# Redesigning a minibinder for a release factor 3 domain

The target is the peptide chain release factor 3 C-terminal domain-containing protein from Pseudomonadota.

Target sequence: MFFEGIPNFAPELFRRVRARDPLKSKQLEKGIRELSEEGATQAFMPLSGNGTVVGAVGALQFDLVAYRLQEEYRADCLYDQSSVHTARWVICDDETKLAEFRAKNLDQLALDAGGFLTFLATSRANLELTQERWPEVQFSSTREHGAKA

Starting binder: MKFLSREEILKRIVEEVVEEMEEEIKKIDDPEIREFLKNLVELLKVIGSKAALGGLKNLYVSLKWIEEKYGVEFDERFIKYLKRLIRRLEKELR

Structure prediction before any mutation:
Amino acid sequence: MFFEGIPNFAPELFRRVRARDPLKSKQLEKGIRELSEEGATQAFMPLSGNGTVVGAVGALQFDLVAYRLQEEYRADCLYDQSSVHTARWVICDDETKLAEFRAKNLDQLALDAGGFLTFLATSRANLELTQERWPEVQFSSTREHGAKA
Amino acid sequence: MKFLSREEILKRIVEEVVEEMEEEIKKIDDPEIREFLKNLVELLKVIGSKAALGGLKNLYVSLKWIEEKYGVEFDERFIKYLKRLIRRLEKELR
Repeated sequence: MFFEGIPNFAPELFRRVRARDPLKSKQLEKGIRELSEEGATQAFMPLSGNGTVVGAVGALQFDLVAYRLQEEYRADCLYDQSSVHTARWVICDDETKLAEFRAKNLDQLALDAGGFLTFLATSRANLELTQERWPEVQFSSTREHGAKA
Repeated sequence: MKFLSREEILKRIVEEVVEEMEEEIKKIDDPEIREFLKNLVELLKVIGSKAALGGLKNLYVSLKWIEEKYGVEFDERFIKYLKRLIRRLEKELR
């Protein structure tokens, strides 16, 4: 059963995250993935390799994530500014169009912690223009409609 | 007498925890903390029985963190119940 208009595992706030100590990068990556599977945060791994982006619905959620990363994974983190405005899960049944979309939009595509393809829009206008240009591609605000990459 | 599947048992457990959390949230005066807890409860509802252990652990850690950082006091019996529930589920899943 699907409820149209059920937001939202789409977060409203985004930050880049990295390990304070580069030697802890594996522990940080593990912690972020596992916390995302628990619902503590949303994690996005850009296909272009620009570093992990974490999402939250409010500022306290980032503080909780940092606390848990240190306490449970011994991985102190640093947050940096992100240009991401919103995230949408990408659904496209046409494999040819999907491949074309991926190639053309690589710098805004990411996998969530479950391996599902997402589009990381830099603004509402950026999202709307991308939707207009790619009518064969569906942009979902919930993972229930998302396709695995 | 009906025998419940593991999934149905976990679903009922999550529903009970959600109900208790909704009562605890009503007692919270700080609107930022209330919103944080409401979002946490909504996430627990969505991950439901599929990842109940992880969701319950996140809830417990979050409540203890809020108590420590902001001096909020949640019902001690509920906190102890969550801790015991998580430990029991960890043993059953291993």

All structures and binding effects described here were computed, and none were measured.

## 1. E15R/E42K

The calculation favored E15R/E42K over the starting binder. Neither position, in the binder's first and second helices respectively, kept a lasting contact with the target before or after, and binder L43 lost its packing against target F9. The contacts do not explain the gain, though trading acids for bases may suit a site with several acidic residues. This mutant became the template, the design on which further replacements were made and judged.

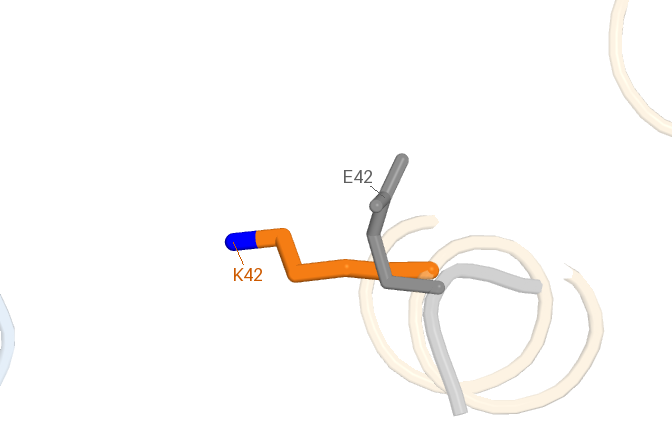
E42K, with the old side chain in gray and the new in orange; target residues, otherwise blue, are too distant to appear. Here and below, any dashes link polar atoms that lie close in one sampled model; the text follows the consensus of the predictions, so the two can differ.

## 2. E32P/K69M/Y70V

E32P/K69M/Y70V was strongly disfavored. In the template, binder E32 and Y70 both rested against target L60, while binder K69 grazed target D63. The mutant could not be placed reliably, so its contacts are unknown. Proline may have disturbed the second helix, and valine may have been too short to stand in for tyrosine.

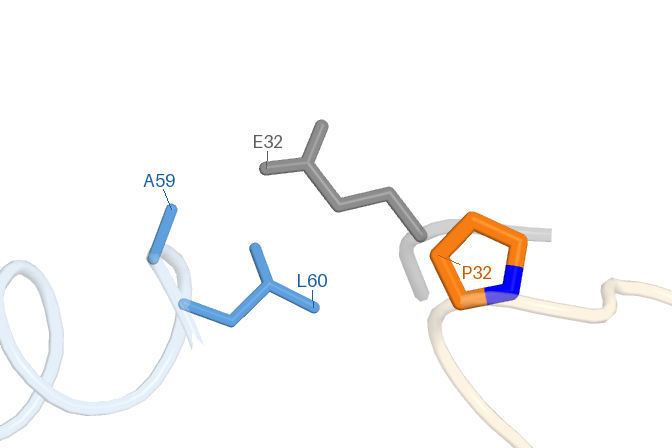
E32P beside target A59 and L60.

## 3. G54Y/K69E

The pair G54Y/K69E, both in the third helix, was also heavily disfavored. Binder G54 had only brushed target E38, whereas tyrosine lay against both I6 and E38. At binder position 69, glutamate gave up the faint contact with target D63. Crowding by the ring or repulsion between the acids could have outweighed the added packing.

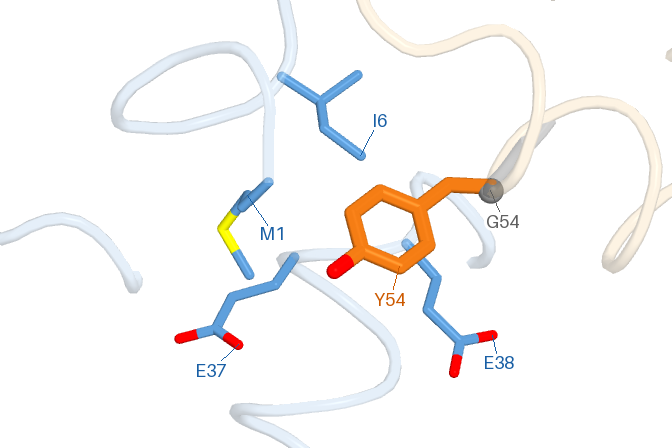
G54Y near target I6, E37 and E38, with the old binder superimposed on the new pose.

## 4. K57R/V61T

The calculation disfavored K57R/V61T. Binder K57 had sat near the like charge of target R68, and arginine instead lightly touched target E38. Threonine kept valine's contact with target R68, but binder W65 lost its hold on target L60. That loss, or a more polar neighbor for the hydrocarbon stem of R68, may account for the result.

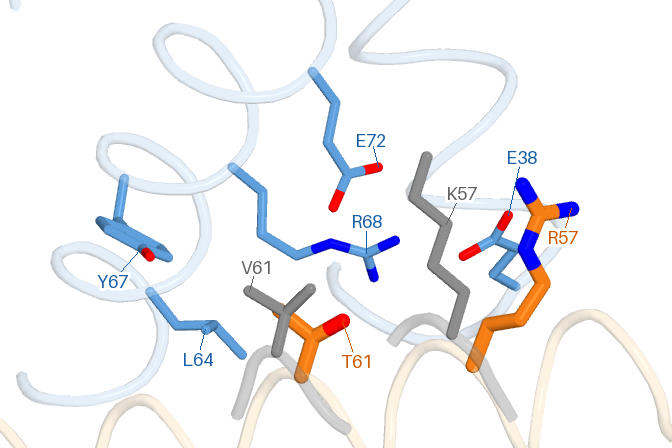
K57R and V61T among target E38, L64, Y67, R68 and E72.

## 5. E32L/F36Y/G54S

E32L/F36Y/G54S was disfavored by a wide margin. Binder F36 had nestled against L60, Q61 and L64 on a target helix, with binder E32 also meeting L60 and binder G54 skimming target E38. No trustworthy pose emerged for the mutant. A tyrosine hydroxyl might be costly to bury among leucines, but the replacements cannot be judged separately.

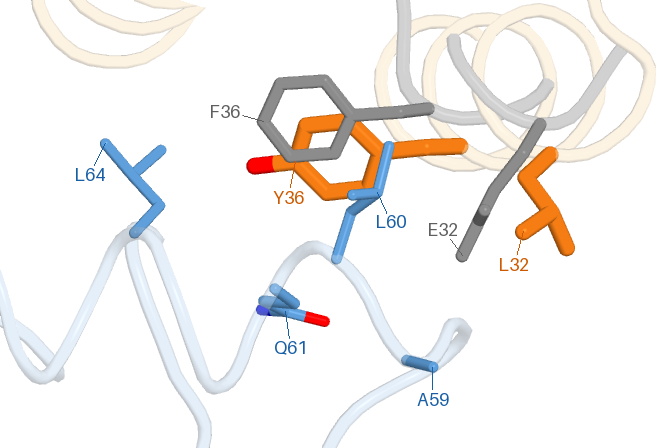
F36Y and E32L facing target A59, L60, Q61 and L64.

## 6. E7R/L43F/A51Y

E7R/L43F/A51Y was favored and became the new template. Binder L43 had just reached target G39, while phenylalanine settled against target strand residues P7 and F9. Binder position 51 went from a glancing contact with target E37 to packing against target I6. Position 7 had no stable contact either way.

Elsewhere, binder E32 gained a hydrogen bond to the backbone of target L60, and binder N58 gained packing against target E38. The new rings plausibly helped by covering the nonpolar strand.

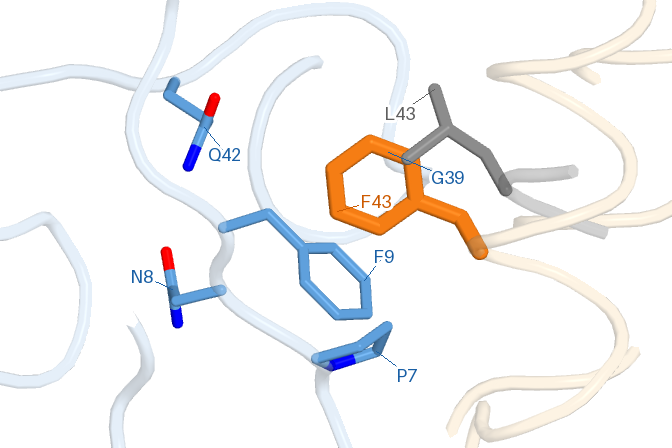
L43F with target P7, N8, F9 and G39.

## 7. G48L/W65Y/Y70F

The calculation was indifferent to G48L/W65Y/Y70F, so the template stayed. In the binder's loop, leucine exchanged glycine's backbone hydrogen bond with target G5 for packing against E4 and G5, and binder K50 gained a salt bridge to target E4. Binder Y65 kept tryptophan's contacts with target L60, L64 and Y67 but not D63, and binder F70 still met L60. Other aromatic rings seem acceptable at 65 and 70, although gains and losses may have cancelled.

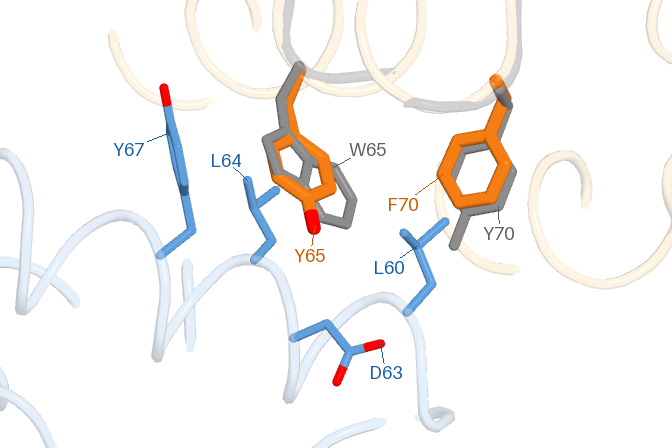
W65Y and Y70F along target L60, D63, L64 and Y67.

## 8. E32D/I47H/Y70F

E32D/I47H/Y70F came out disfavored. The shorter aspartate lost the hydrogen bond to target L60 and most of its packing there, while binder F70 held its contact. Histidine swapped isoleucine's packing against target P7 for a hydrogen bond to target N8. The binder shifted, separating its F43, G48 and Y51 from target P7, G5 and I6, respectively. Since Y70F appeared tolerable in mutant 7, the other two replacements are likelier causes.

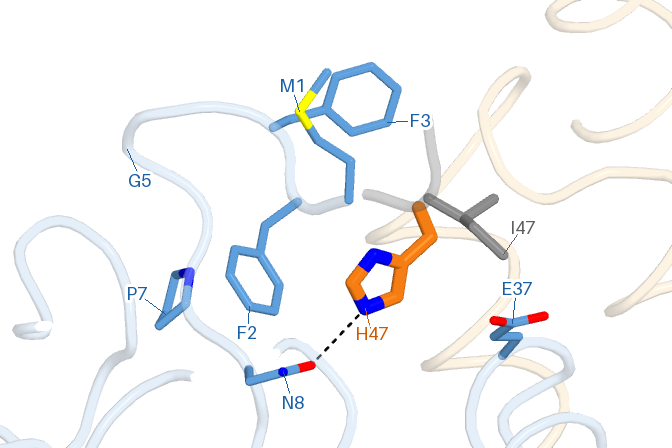
I47H near target G5, P7, N8 and E37.

## 9. G55R/N58Y

The calculation strongly disfavored G55R/N58Y. Where binder G55 had hardly met target E38, arginine pressed against it and hydrogen-bonded to the backbone of E37 and E38. Binder N58 had touched target E38 and A40 and hydrogen-bonded to R68; tyrosine lay against target G39 and A40 without that bond. Binder G48 also lost its backbone bond to target G5. This part of the third helix may sit too close to the target for such large side chains.

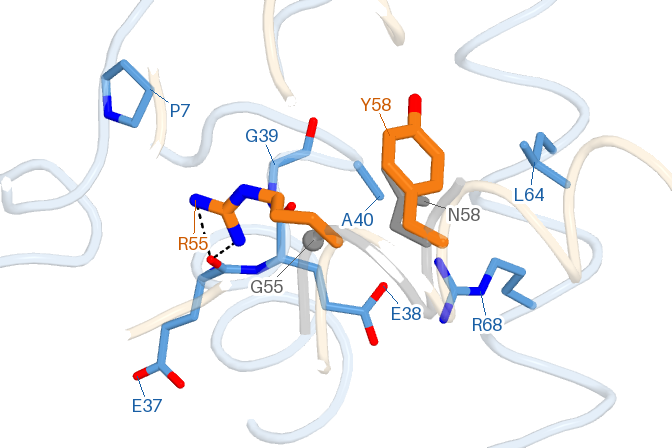
N58Y and G55R around target E37, E38, G39, A40 and R68.

## 10. V46F/I47V

V46F/I47V was favored by the calculation and carried forward as the template. At the end of the second helix, binder V46 had contacted only target P7. Phenylalanine reached target F3, P7 and F9, and its backbone hydrogen-bonded to that of F3. Next door, valine preserved isoleucine's contact with P7. Joining the target's aromatic rings is an appealing explanation, but neither replacement was tried alone.

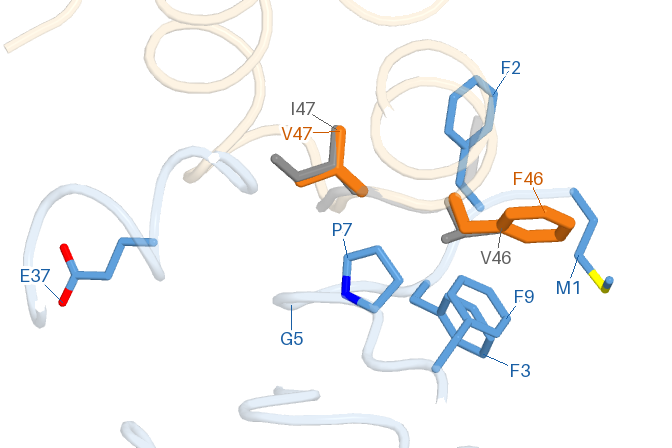
V46F and I47V beside target F3, G5, P7 and F9.

## 11. F36L/F43A

F36L/F43A was sharply disfavored against the new template. Leucine retained contact with target L60 and Q61 but lost L64. Binder F43 had by now spanned target I6, P7, E38 and G39, of which alanine reached only G39. The pose moved, and although new contacts formed, binder E32 lost its hydrogen bond and binder F46 and V47 left target F3 and P7, respectively. One or both rings probably helped to seat the binder.

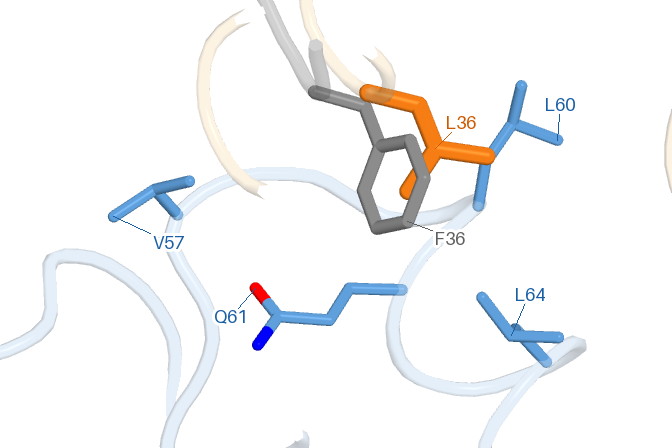
F36L with target V57, L60, Q61 and L64.

## 12. F46G/S49P

F46G/S49P was neither favored nor disfavored, and was not kept. Glycine lost the ring's packing and the backbone bond to target F3, leaving only faint contacts with target G5 and P7. At the start of the third helix, proline met target F2, where serine had no lasting partner. Either proline compensated, or F46 mattered less than its contacts suggested.

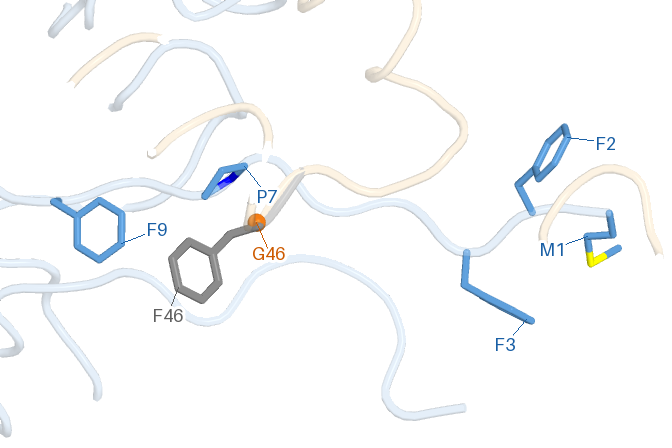
F46G near target F2, F3, P7 and F9.

## 13. G55I/Y70L

The calculation heavily disfavored G55I/Y70L. Isoleucine made fuller contact with target E38 than glycine had, and leucine still met target L60. However, binder F43 lost target I6 and E38, and binder V47 lost target P7. As in mutant 9, a large residue at 55 coincided with losses elsewhere, suggesting that it acted as a wedge. Removing the ring at 70 may also have hurt.

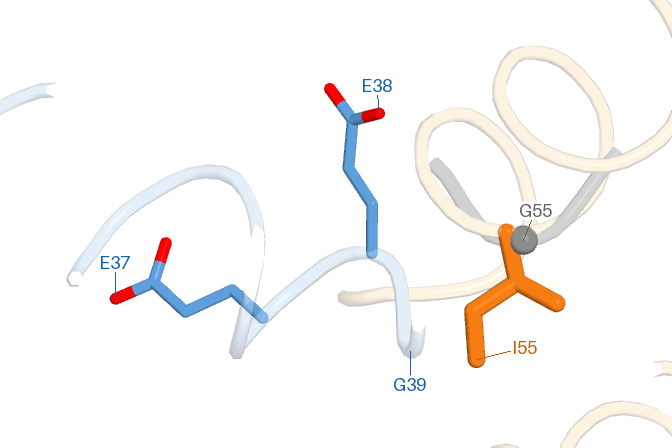
G55I opposite target E37, E38 and G39.

## 14. F36H/Y51F

F36H/Y51F was disfavored. Like leucine before it, histidine at binder position 36 touched target L60 and Q61 but missed L64. At 51, the ring moved from target G5 and I6 to E4, G5 and E37. Binder R7 lost a salt bridge it had acquired with target E4, and binder F46 lost its packing against target F3. Poorer coverage of the nonpolar L64 and I6 is a plausible cause.

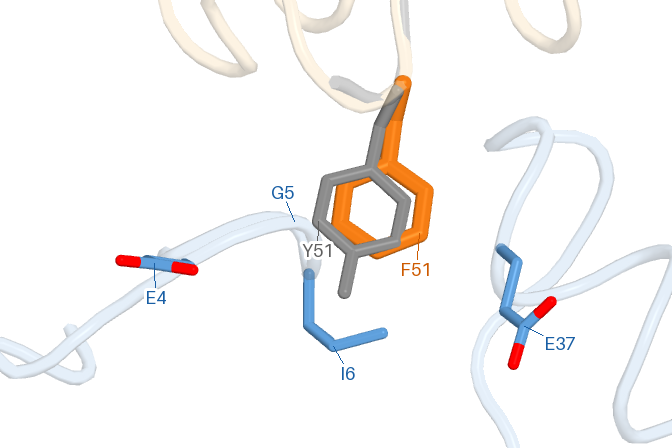
Y51F among target E4, G5, I6 and E37.

## 15. I33Q/F43V/S62E

I33Q/F43V/S62E was strongly disfavored by the calculation. In the template, binder I33 leaned on target L60, binder F43 bridged the target strand and E38 and G39, and binder S62 grazed target L64. The mutant's pose was too uncertain to interpret. Polar groups beside the target leucines and a smaller side chain at 43 could each have contributed.

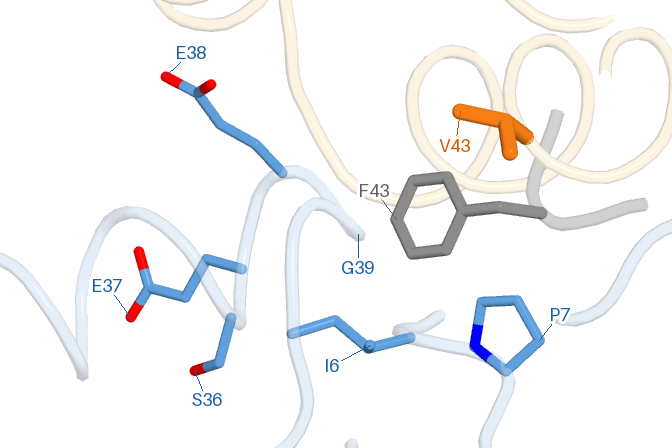
F43V near target I6, P7, E38 and G39, with the mutant superimposed on the template's pose.

## 16. F46G/K57R

F46G/K57R came out about level with the template, which was retained. Glycine again gave up the backbone bond and the packing against target F3, P7 and F9. Whereas binder K57 had only brushed target E38, arginine formed salt bridges with E38 and E72, though close to the positive target R68. Those bridges may have offset the loss, but K57R brought no net gain in mutant 4 either, and F46 may simply be dispensable.

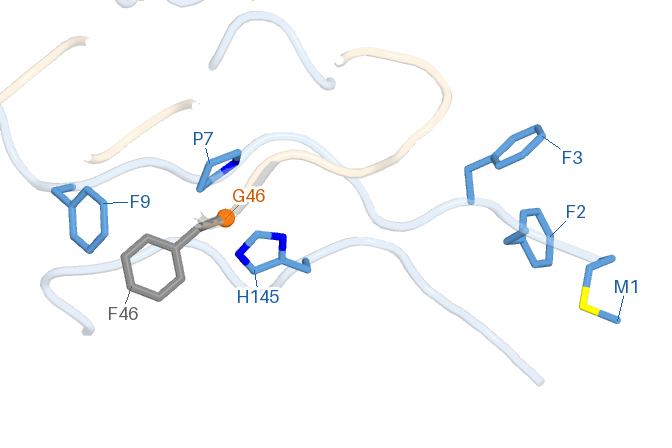
F46G with target M1, F2, F3, P7 and F9.

## 17. G55A/W65F

The calculation showed no clear preference for G55A/W65F, and the template stood. Alanine, like glycine, made only slight contact with target E38, consistent with room for a small residue. Phenylalanine kept tryptophan's contacts with target D63, L64 and Y67 but lost L60, again suggesting that a smaller ring can serve at binder position 65.

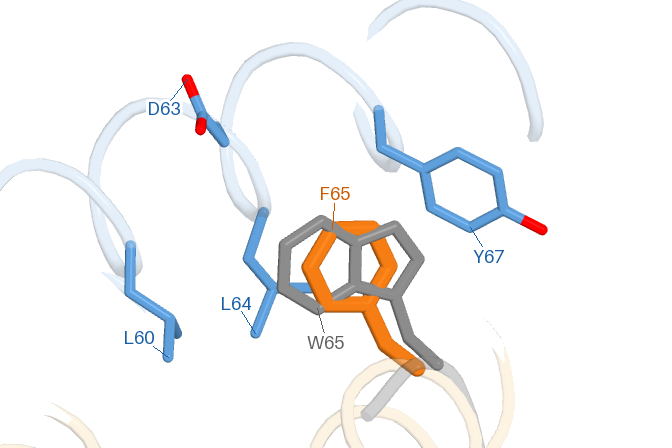
W65F alongside target L60, D63, L64 and Y67.

## The resulting design

The best design overall was mutant 10, carrying E7R/E15R/E42K/L43F/V46F/I47V/A51Y. The calculation strongly favored it over the starting binder, and its interface was predicted with confidence.

Final binder: MKFLSRREILKRIVREVVEEMEEEIKKIDDPEIREFLKNLVKFLKFVGSKYALGGLKNLYVSLKWIEEKYGVEFDERFIKYLKRLIRRLEKELR

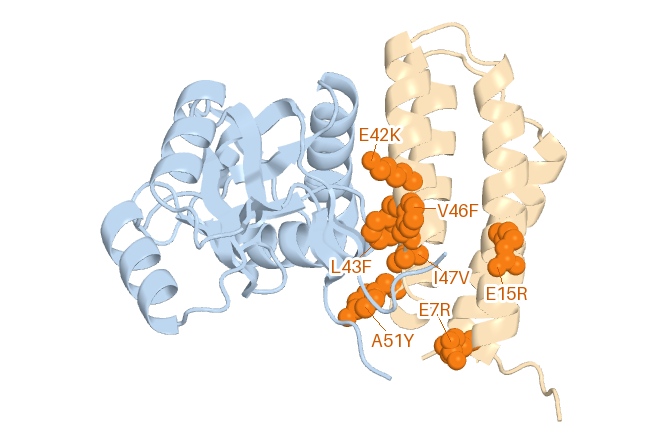
The final complex, with the target in pale blue, the binder in pale orange and side chains that differ from the start as orange spheres.

## What this target wants from a binder

The predictions favor covering two largely nonpolar patches. On the target helix bearing L60, L64 and Y67, they favor phenylalanine at binder position 36, supported by I33, aromatic rings at 65 and 70, and a glutamate at 32 long enough to reach the L60 backbone. On the target stretch from F3 to F9, they favor binder F43 and Y51, with a branched nonpolar residue at 47. Binder F46 and G48 add backbone hydrogen bonds here, though both could be replaced alongside other changes without a net cost.

Between the patches, the predictions favor glycine at binder position 54, glycine or alanine at 55, and N58 and V61 against target R68. A less acidic binder surface may also help.

They argue against bulk at binder positions 54 and 55, smaller or more polar residues at 36 and 43, and losing the ring at 70. These lessons are inferred from combined replacements. Several disfavored mutants gained a contact locally while losing others farther away, so a new side chain is best judged by what happens across the whole predicted interface.